Student: The target is the tRNA threonylcarbamoyladenosine biosynthesis protein TsaE from Acholeplasmataceae.

Target sequence: MIKVITNSPEETINLGIKLGEKIKEPLVILLDGNLAAGKTTFTQGLAKGLGIKQIVNSPSYTIMKHYSSDDLELFHLDLYRLDGLGEDFDLEEYLYDAVVVIEWPFQVEELLPKEHLLIKINKISNESRQFKFIPKGEKYKEVLKCLD

Starting minibinder: SAAYQALAQAAMVMKILWRLSGNAEGAFKLFMRMLENNPELMQFSREEYDEVMKRVGMSEKERETILKLMDEQ

In silico complex, binder last:
Amino acid sequence: MIKVITNSPEETINLGIKLGEKIKEPLVILLDGNLAAGKTTFTQGLAKGLGIKQIVNSPSYTIMKHYSSDDLELFHLDLYRLDGLGEDFDLEEYLYDAVVVIEWPFQVEELLPKEHLLIKINKISNESRQFKFIPKGEKYKEVLKCLD
Amino acid sequence: SAAYQALAQAAMVMKILWRLSGNAEGAFKLFMRMLENNPELMQFSREEYDEVMKRVGMSEKERETILKLMDEQ
């Protein structure tokens, strides 16, 4: 387990970038945190670190958003609601192996892989967040070395 | 169409979570819950469901499994 504190949205974005730059293969990331805990801000950084050039927004009114880089696909699932199916889904761009980021993952606990990176995010104050990185599986432990 | 794209999104979510978990029945139940929360998606034909699942990259075996579960509803 690795614990990190950020003291601004910019630091949260940079934490995501740092992790995303290390990710070179398909991974499953579970984001466990309350509303406004910083899940989307962290994911924006993660996507940037993965090399995604598209604008990454909260999927809060849609269940899933899909993004691509030259090497990887990113699926960003928000499982808070099941009535938010979006109209803007492009089937023709699914070409690469995928990173899957799941917000509210324990809504579907029986559908989660046993190996994953669990990130617990807690709001400390208006600008500060605590991140707990909990790897399950050897490749997830290896990825976290970038945060040491 | 908007409904077709929404159905494709639901099918993709089902495929992703099925492949991550190995739990076809759980993934199917989630898919049906998404359709129930979006009733316009329940009016497609069996052939249209199969085509959408094929387009999101589900294998023939995966599609047959889901279609059989849908037939049993």

Tutor: All the structures and binding outcomes we discuss are computed, and none is measured.

Student: What happens with A8R and M34E together?

Tutor: This variant is predicted to bind much worse. In the starting design, our reference, binder A8 on helix 1 touches target F89 and L91, while M34 on helix 2 rests against target I63 and L82. The variant has no reliable placement. Both replacements bring charge to hydrophobic surfaces, so either could be responsible.

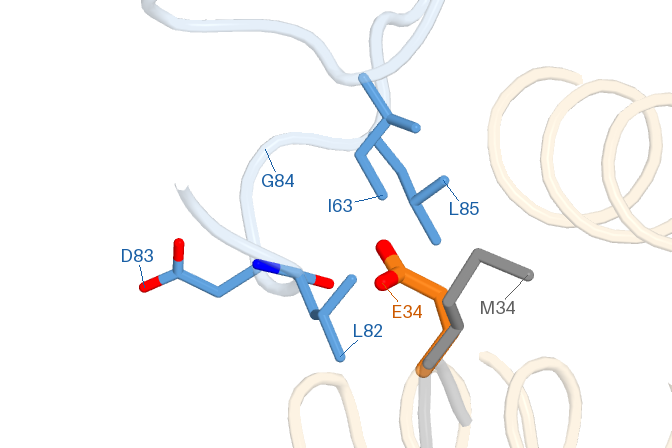
M34E overlaid on the reference pose near target I63, L82 and L85, with the old side chain gray, the new one orange and target residues blue. Dashes in these pictures mark polar contacts in a single prediction; the text goes by what most predictions agree on, which may be fewer bonds.

Student: How about A6V with K15W, both on helix 1?

Tutor: The modelled interaction gets weaker. Valine keeps alanine's contact with target L85 and adds G86 and E87. Tryptophan reaches target Y96, whereas lysine had no lasting partner. However, binder M34 loses target L82, so the added bulk may disturb the fit elsewhere. We keep the reference.

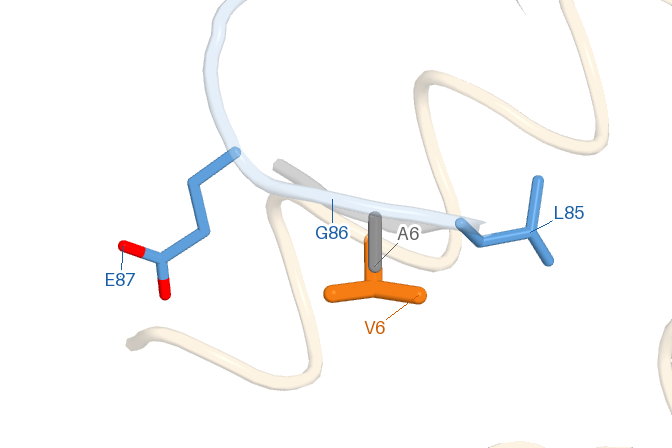
A6V beside target L85, G86 and E87.

Student: And N23R, in the loop after helix 1?

Tutor: It is predicted to be tolerated, with essentially no change. The asparagine lies against target L111, while the arginine instead hydrogen-bonds to the backbone of target E110. The two interactions seem to be worth about the same, and the replacement is not carried forward.

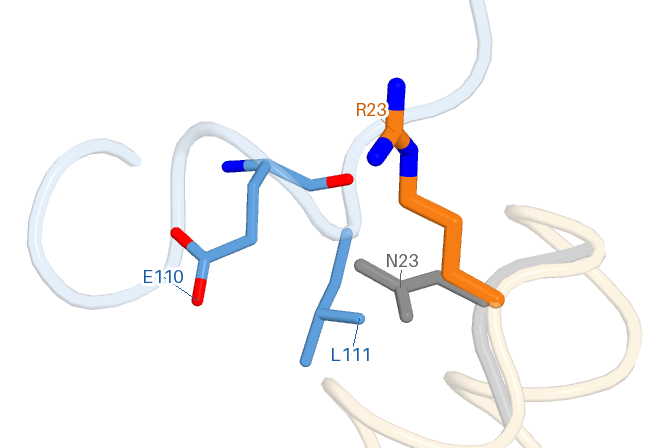
N23R with target E110 and L111.

Student: What does L17V do?

Tutor: It is predicted to impair binding severely. Binder L17 extends from helix 1 to target L77 and L111, and with valine the binding mode becomes uncertain. Valine is also hydrophobic, but it is shorter and branches next to the backbone. It probably cannot fill the same space, and it suits a helix less well.

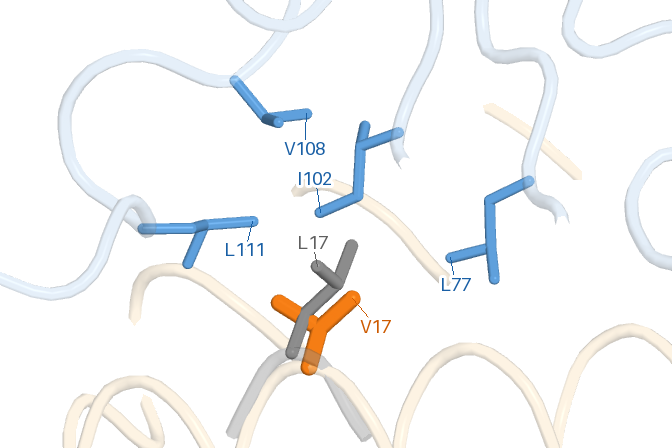
L17V among target L77, I102, V108 and L111.

Student: What if we combine Q9E and M12A?

Tutor: The pair is predicted to bind worse. On helix 1, binder Q9 hydrogen-bonds to the backbone of target M64 and fits against M64, L85 and F89. Glutamate bonds to the backbones of target I63, M64 and G86, but stops packing against M64. At position 12, alanine keeps target F89 and picks up Y94, yet also gives up M64. Lost packing or a partly buried charge may outweigh the new hydrogen bonds.

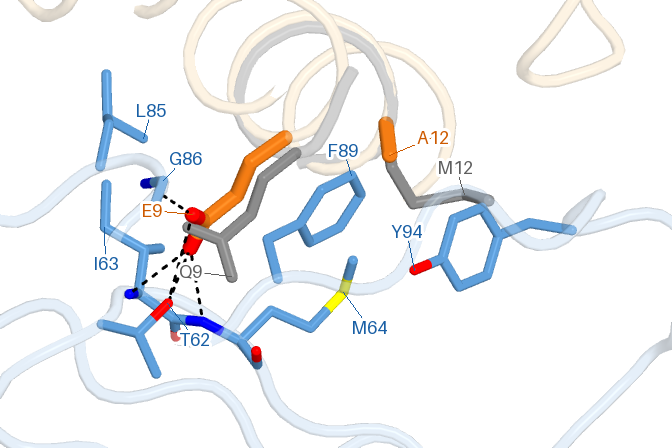
Q9E and M12A with target I63, M64, G86, F89 and Y94.

Student: Suppose L17V is paired with A6I?

Tutor: The modelled interaction gets far weaker. In the reference, binder A6 meets target L85 and L17 meets target L77 and L111, but this variant finds no dependable position. L17V does similar damage alone, so we learn only that isoleucine at position 6 does not rescue it.

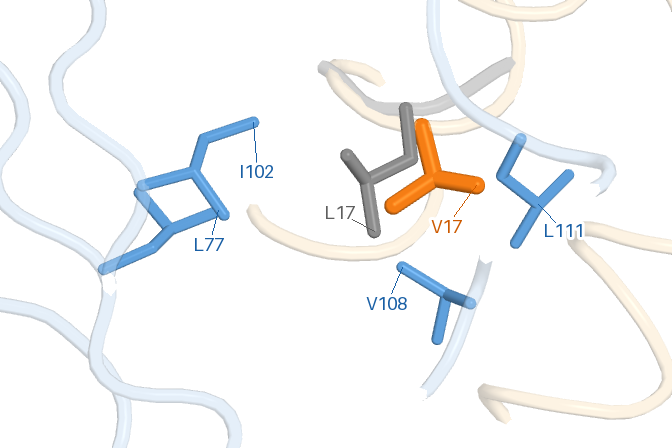
L17V superimposed on the reference pose, with target L77, I102, V108 and L111.

Student: How does N38F fare, just after helix 2?

Tutor: It is predicted to be damaging. Phenylalanine preserves the contacts with target D83 and L85, but cannot make asparagine's hydrogen bond to the backbone of target L82. Binder M34 loses its contact with L82 as well. The polar side chain likely helps hold this stretch of the target against helix 2.

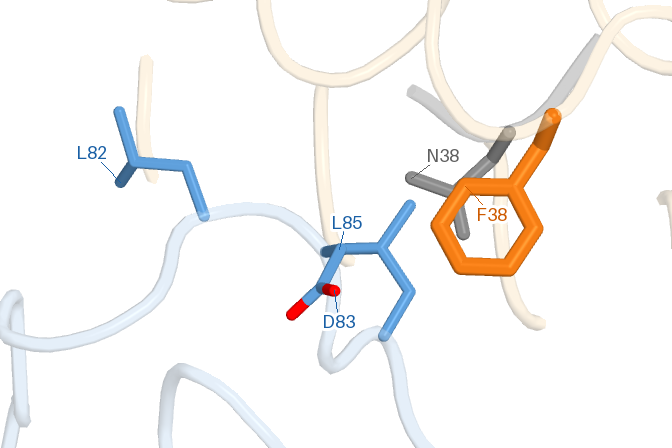
N38F next to target L82, D83 and L85.

Student: What about Q9I alone?

Tutor: Binding is predicted to be much worse, with no convincing arrangement of the complex. Glutamine at this binder position both nestles among target M64, L85 and F89 and hydrogen-bonds to the M64 backbone. Isoleucine offers only a hydrophobic surface, in a different shape, and may leave that backbone without a partner.

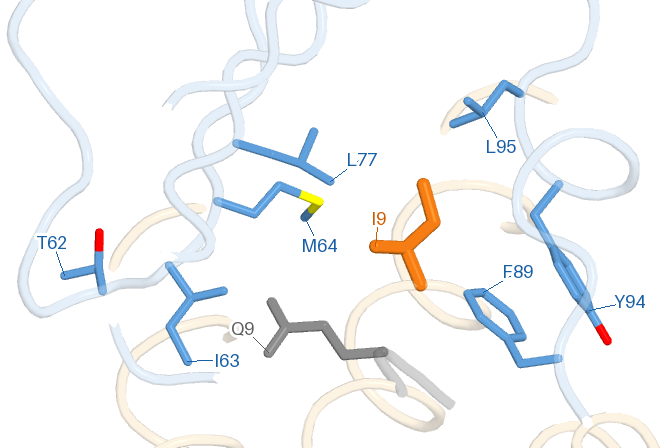
Q9I surrounded by target I63, M64, L77 and F89.

Student: And K15L?

Tutor: It is predicted to improve binding, and this variant becomes the reference. Neither lysine nor leucine at binder position 15 touches the target consistently, so the contacts do not explain the gain. Leucine might stabilize helix 1 or suit its surroundings better than a charge does, but that is conjecture.

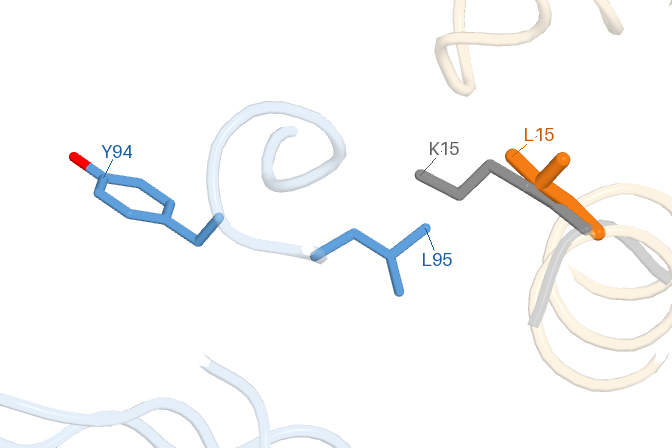
K15L near target Y94 and L95.

Student: With L15 in place, what do A10F and L41W do?

Tutor: Together they are predicted to be very damaging. Binder A10 on helix 1 sits against target L85, which L41 on helix 3 only grazes. The variant cannot be placed with confidence. Large aromatic rings could crowd the target's L85 loop or the binder's own helices, though we cannot tell which replacement matters.

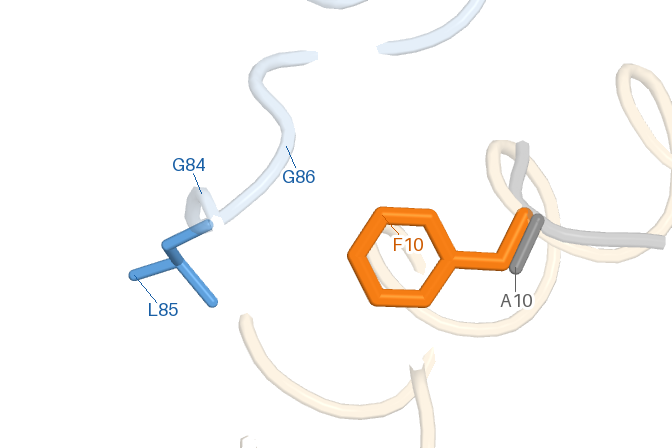
A10F alongside target G84, L85 and G86.

Student: What is the result of Q9Y with V13M?

Tutor: The modelled interaction weakens sharply. In the current reference, binder Q9 hydrogen-bonds to the backbones of target M64 and G86, and V13, a helical turn away, touches target I63 and M64. No trustworthy pose emerges for the variant. Both side chains grow and may overfill the site, although losing glutamine's hydrogen bonds could be enough.

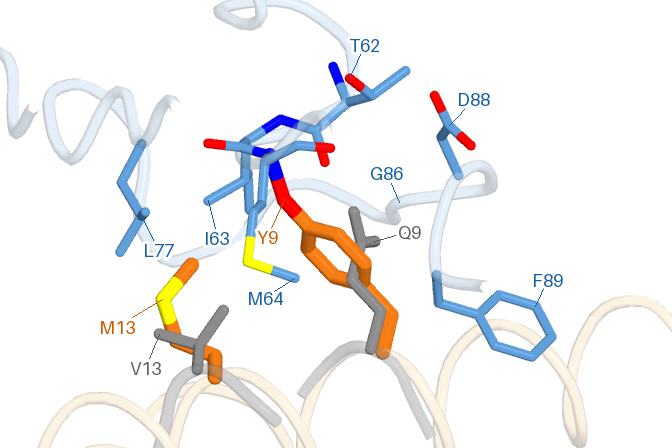
Q9Y and V13M with target I63, M64, G86 and F89.

Student: How do A8L and L30K work out?

Tutor: They are predicted to impair binding greatly, leaving the binder's position unresolved. Binder A8 touches target F89, and L30 on helix 2 lies among target L82, V108 and L111. A lysine charge would be poorly accommodated there, but leucine might also be too large at position 8.

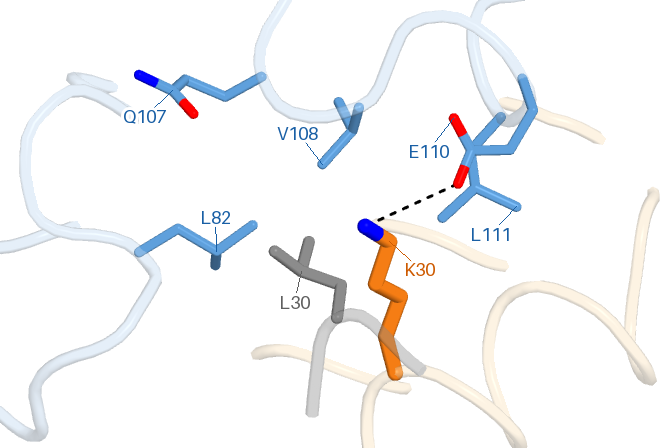
L30K facing target L82, V108 and L111.

Student: What about W18Y together with L41A?

Tutor: This variant is predicted to bind better, so it is our new reference, with K15L retained. Neither tryptophan nor tyrosine at position 18 on helix 1 has a persistent target contact, and alanine at 41 gives up a marginal one with target L85. Elsewhere, binder Q5 gains target G86, M12 gains target E93 and L15 gains target Y94, while binder A10 leaves target L85. The smaller side chains may let helix 1 settle differently, but neither can be credited alone.

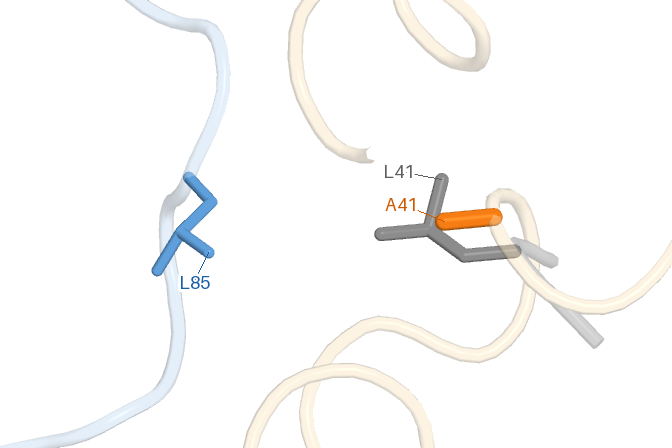
L41A near target L85.

Student: From there, what happens with Q5H and N37D?

Tutor: The predicted binding is far worse. Binder position 5, early in helix 1, trades target G86 for contact with E87 and a hydrogen bond to the F89 backbone. Position 37 on helix 2 loses target L82 and keeps D83, where the new aspartate may be repelled. Binder A10 and R19 gain target L85 and Y96 respectively, but Q9 loses target I63 and M12 loses target E92 and E93. Either replacement could drive this rearrangement.

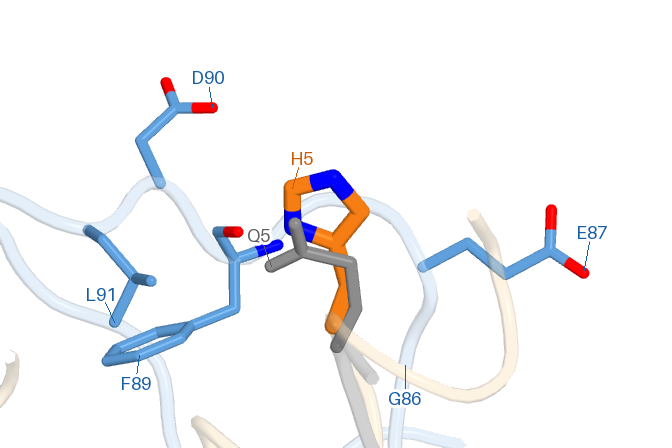
Q5H with target G86, E87 and F89.

Student: And I16N with A27Y?

Tutor: The modelled interaction gets much weaker, and no clear binding mode remains. Binder I16 on helix 1 fits against target F75, Y94 and V100, a largely hydrophobic patch that should suit asparagine poorly. A27 on helix 2 just brushes target L111 and may have no room for tyrosine. The two effects cannot be separated.

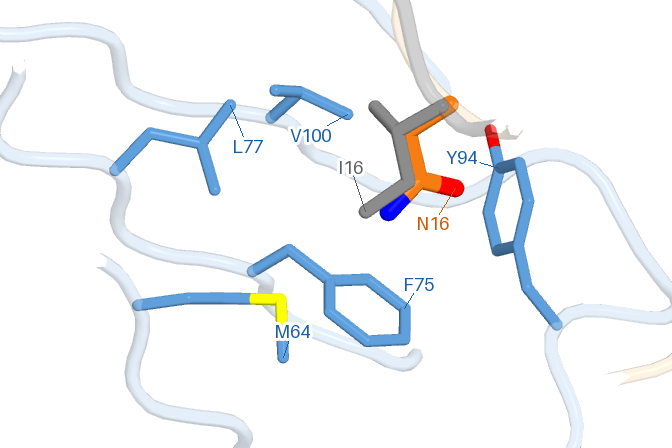
I16N placed on the reference pose, near target F75, Y94 and V100.

Student: What does L20K do by itself?

Tutor: It is predicted to be highly damaging. Binder L20, near the end of helix 1, rests on target V28 and P113, while the lysine variant has no reliable placement. Those nonpolar side chains cannot compensate for a charge, which probably explains the loss.

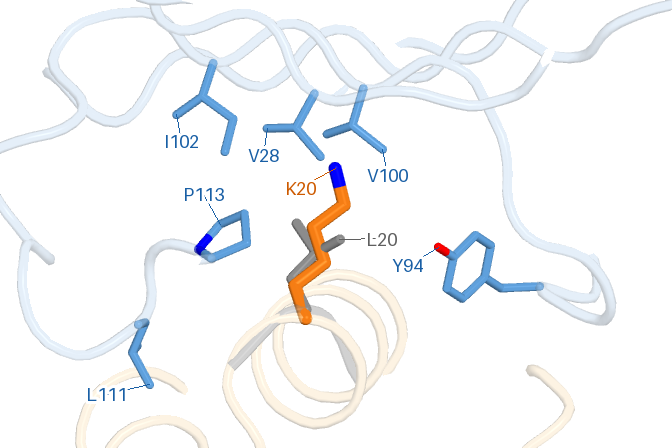
L20K overlaid on the reference pose, with target V28, V100 and P113.

Student: And L20I combined with L30D?

Tutor: That pair is also predicted to bind much worse, and its pose is uncertain. Isoleucine stays hydrophobic opposite target V28 and P113, though its shape differs from leucine's. Aspartate brings a charge to target L82, V108 and L111. I suspect the aspartate more, but this variant does not show whether L20I alone is tolerated.

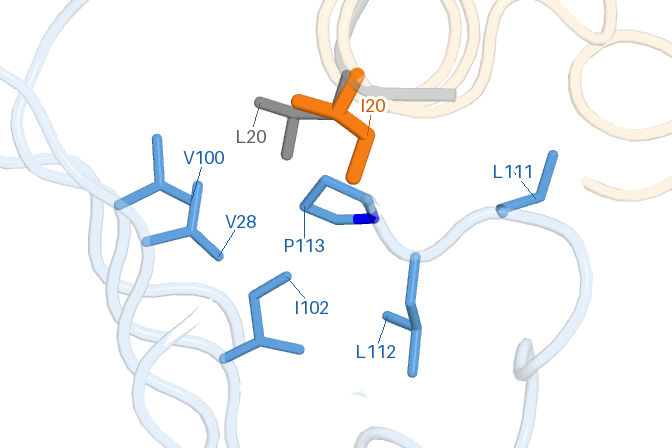
L20I laid onto the reference pose, near target V28, V100 and P113.

Student: What about R55N, on helix 4?

Tutor: It is predicted to impair binding substantially. Arginine reaches target L91, whereas asparagine makes no lasting contact. Binder A8 picks up target L91 and A10 regains target L85, but binder Q5, Q9 and M12 lose target G86, I63 and E92 respectively. The long arginine may help position this target loop, and its charge could suit the loop's acidic residues, although no salt bridge appears.

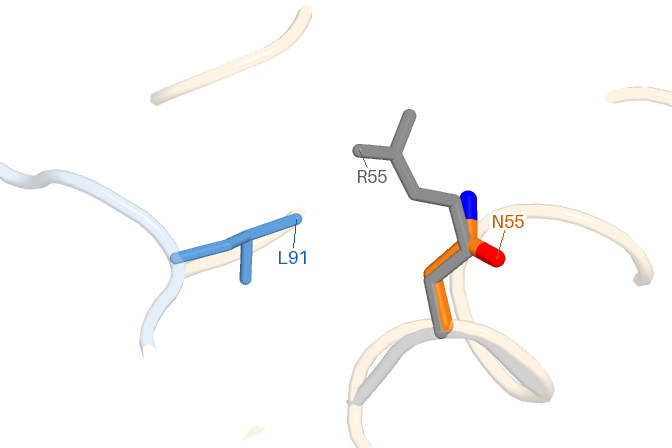
R55N beside target L91.

Student: How does S21W turn out?

Tutor: The modelled interaction becomes far weaker. The small binder S21 sits against target L111 at the end of helix 1, and with tryptophan the complex has no well-defined arrangement. There is probably too little room for the ring system.

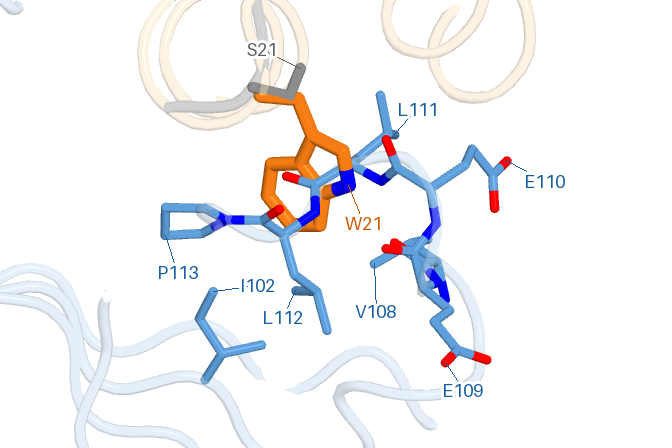
S21W superimposed on the reference pose, with target V108, E110, L111 and P113.

Student: Which design comes out best overall?

Tutor: The one carrying K15L, W18Y and L41A. It is predicted to bind much better than the starting design, and its interface is modelled with confidence.

Final sequence: SAAYQALAQAAMVMLILYRLSGNAEGAFKLFMRMLENNPEAMQFSREEYDEVMKRVGMSEKERETILKLMDEQ

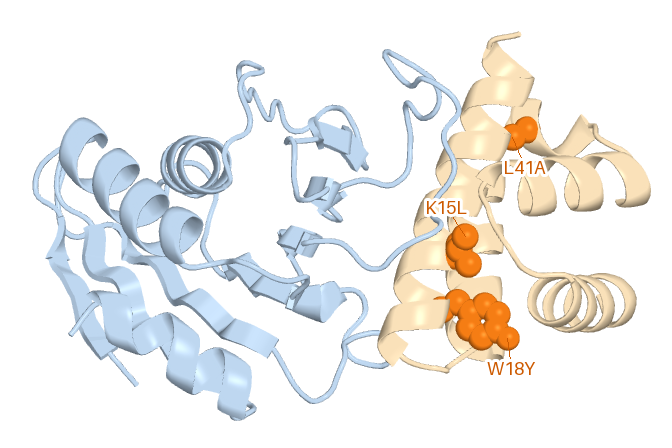
The final complex, with the target pale blue, the binder pale orange and side chains that differ from the start as orange spheres.

Student: So what does this target want from a binder?

Tutor: The predictions favor a hydrophobic face on helix 1, with binder M12 and V13 against target M64, I16 against target F75, Y94 and V100, L17 against target L77 and L111, and L20 against target V28 and P113. Helix 2 adds L30 and M34 around target L82. Evidence from single replacements supports leucine at 17 and 20, while the other positions change only in pairs.

They also favor binder Q9 and N38 as hydrogen-bond partners for the target backbone, a small residue at 21, and the long R55 beside target L91. Position 23 accepts asparagine or arginine. The predicted gains come from positions with little initial target contact: leucine at 15, and tyrosine at 18 together with alanine at 41. The changes to avoid, on this computed evidence, are charges on the hydrophobic face, shortening L17, bulky rings in tight spaces, and swapping backbone hydrogen bonds for hydrophobic contact alone.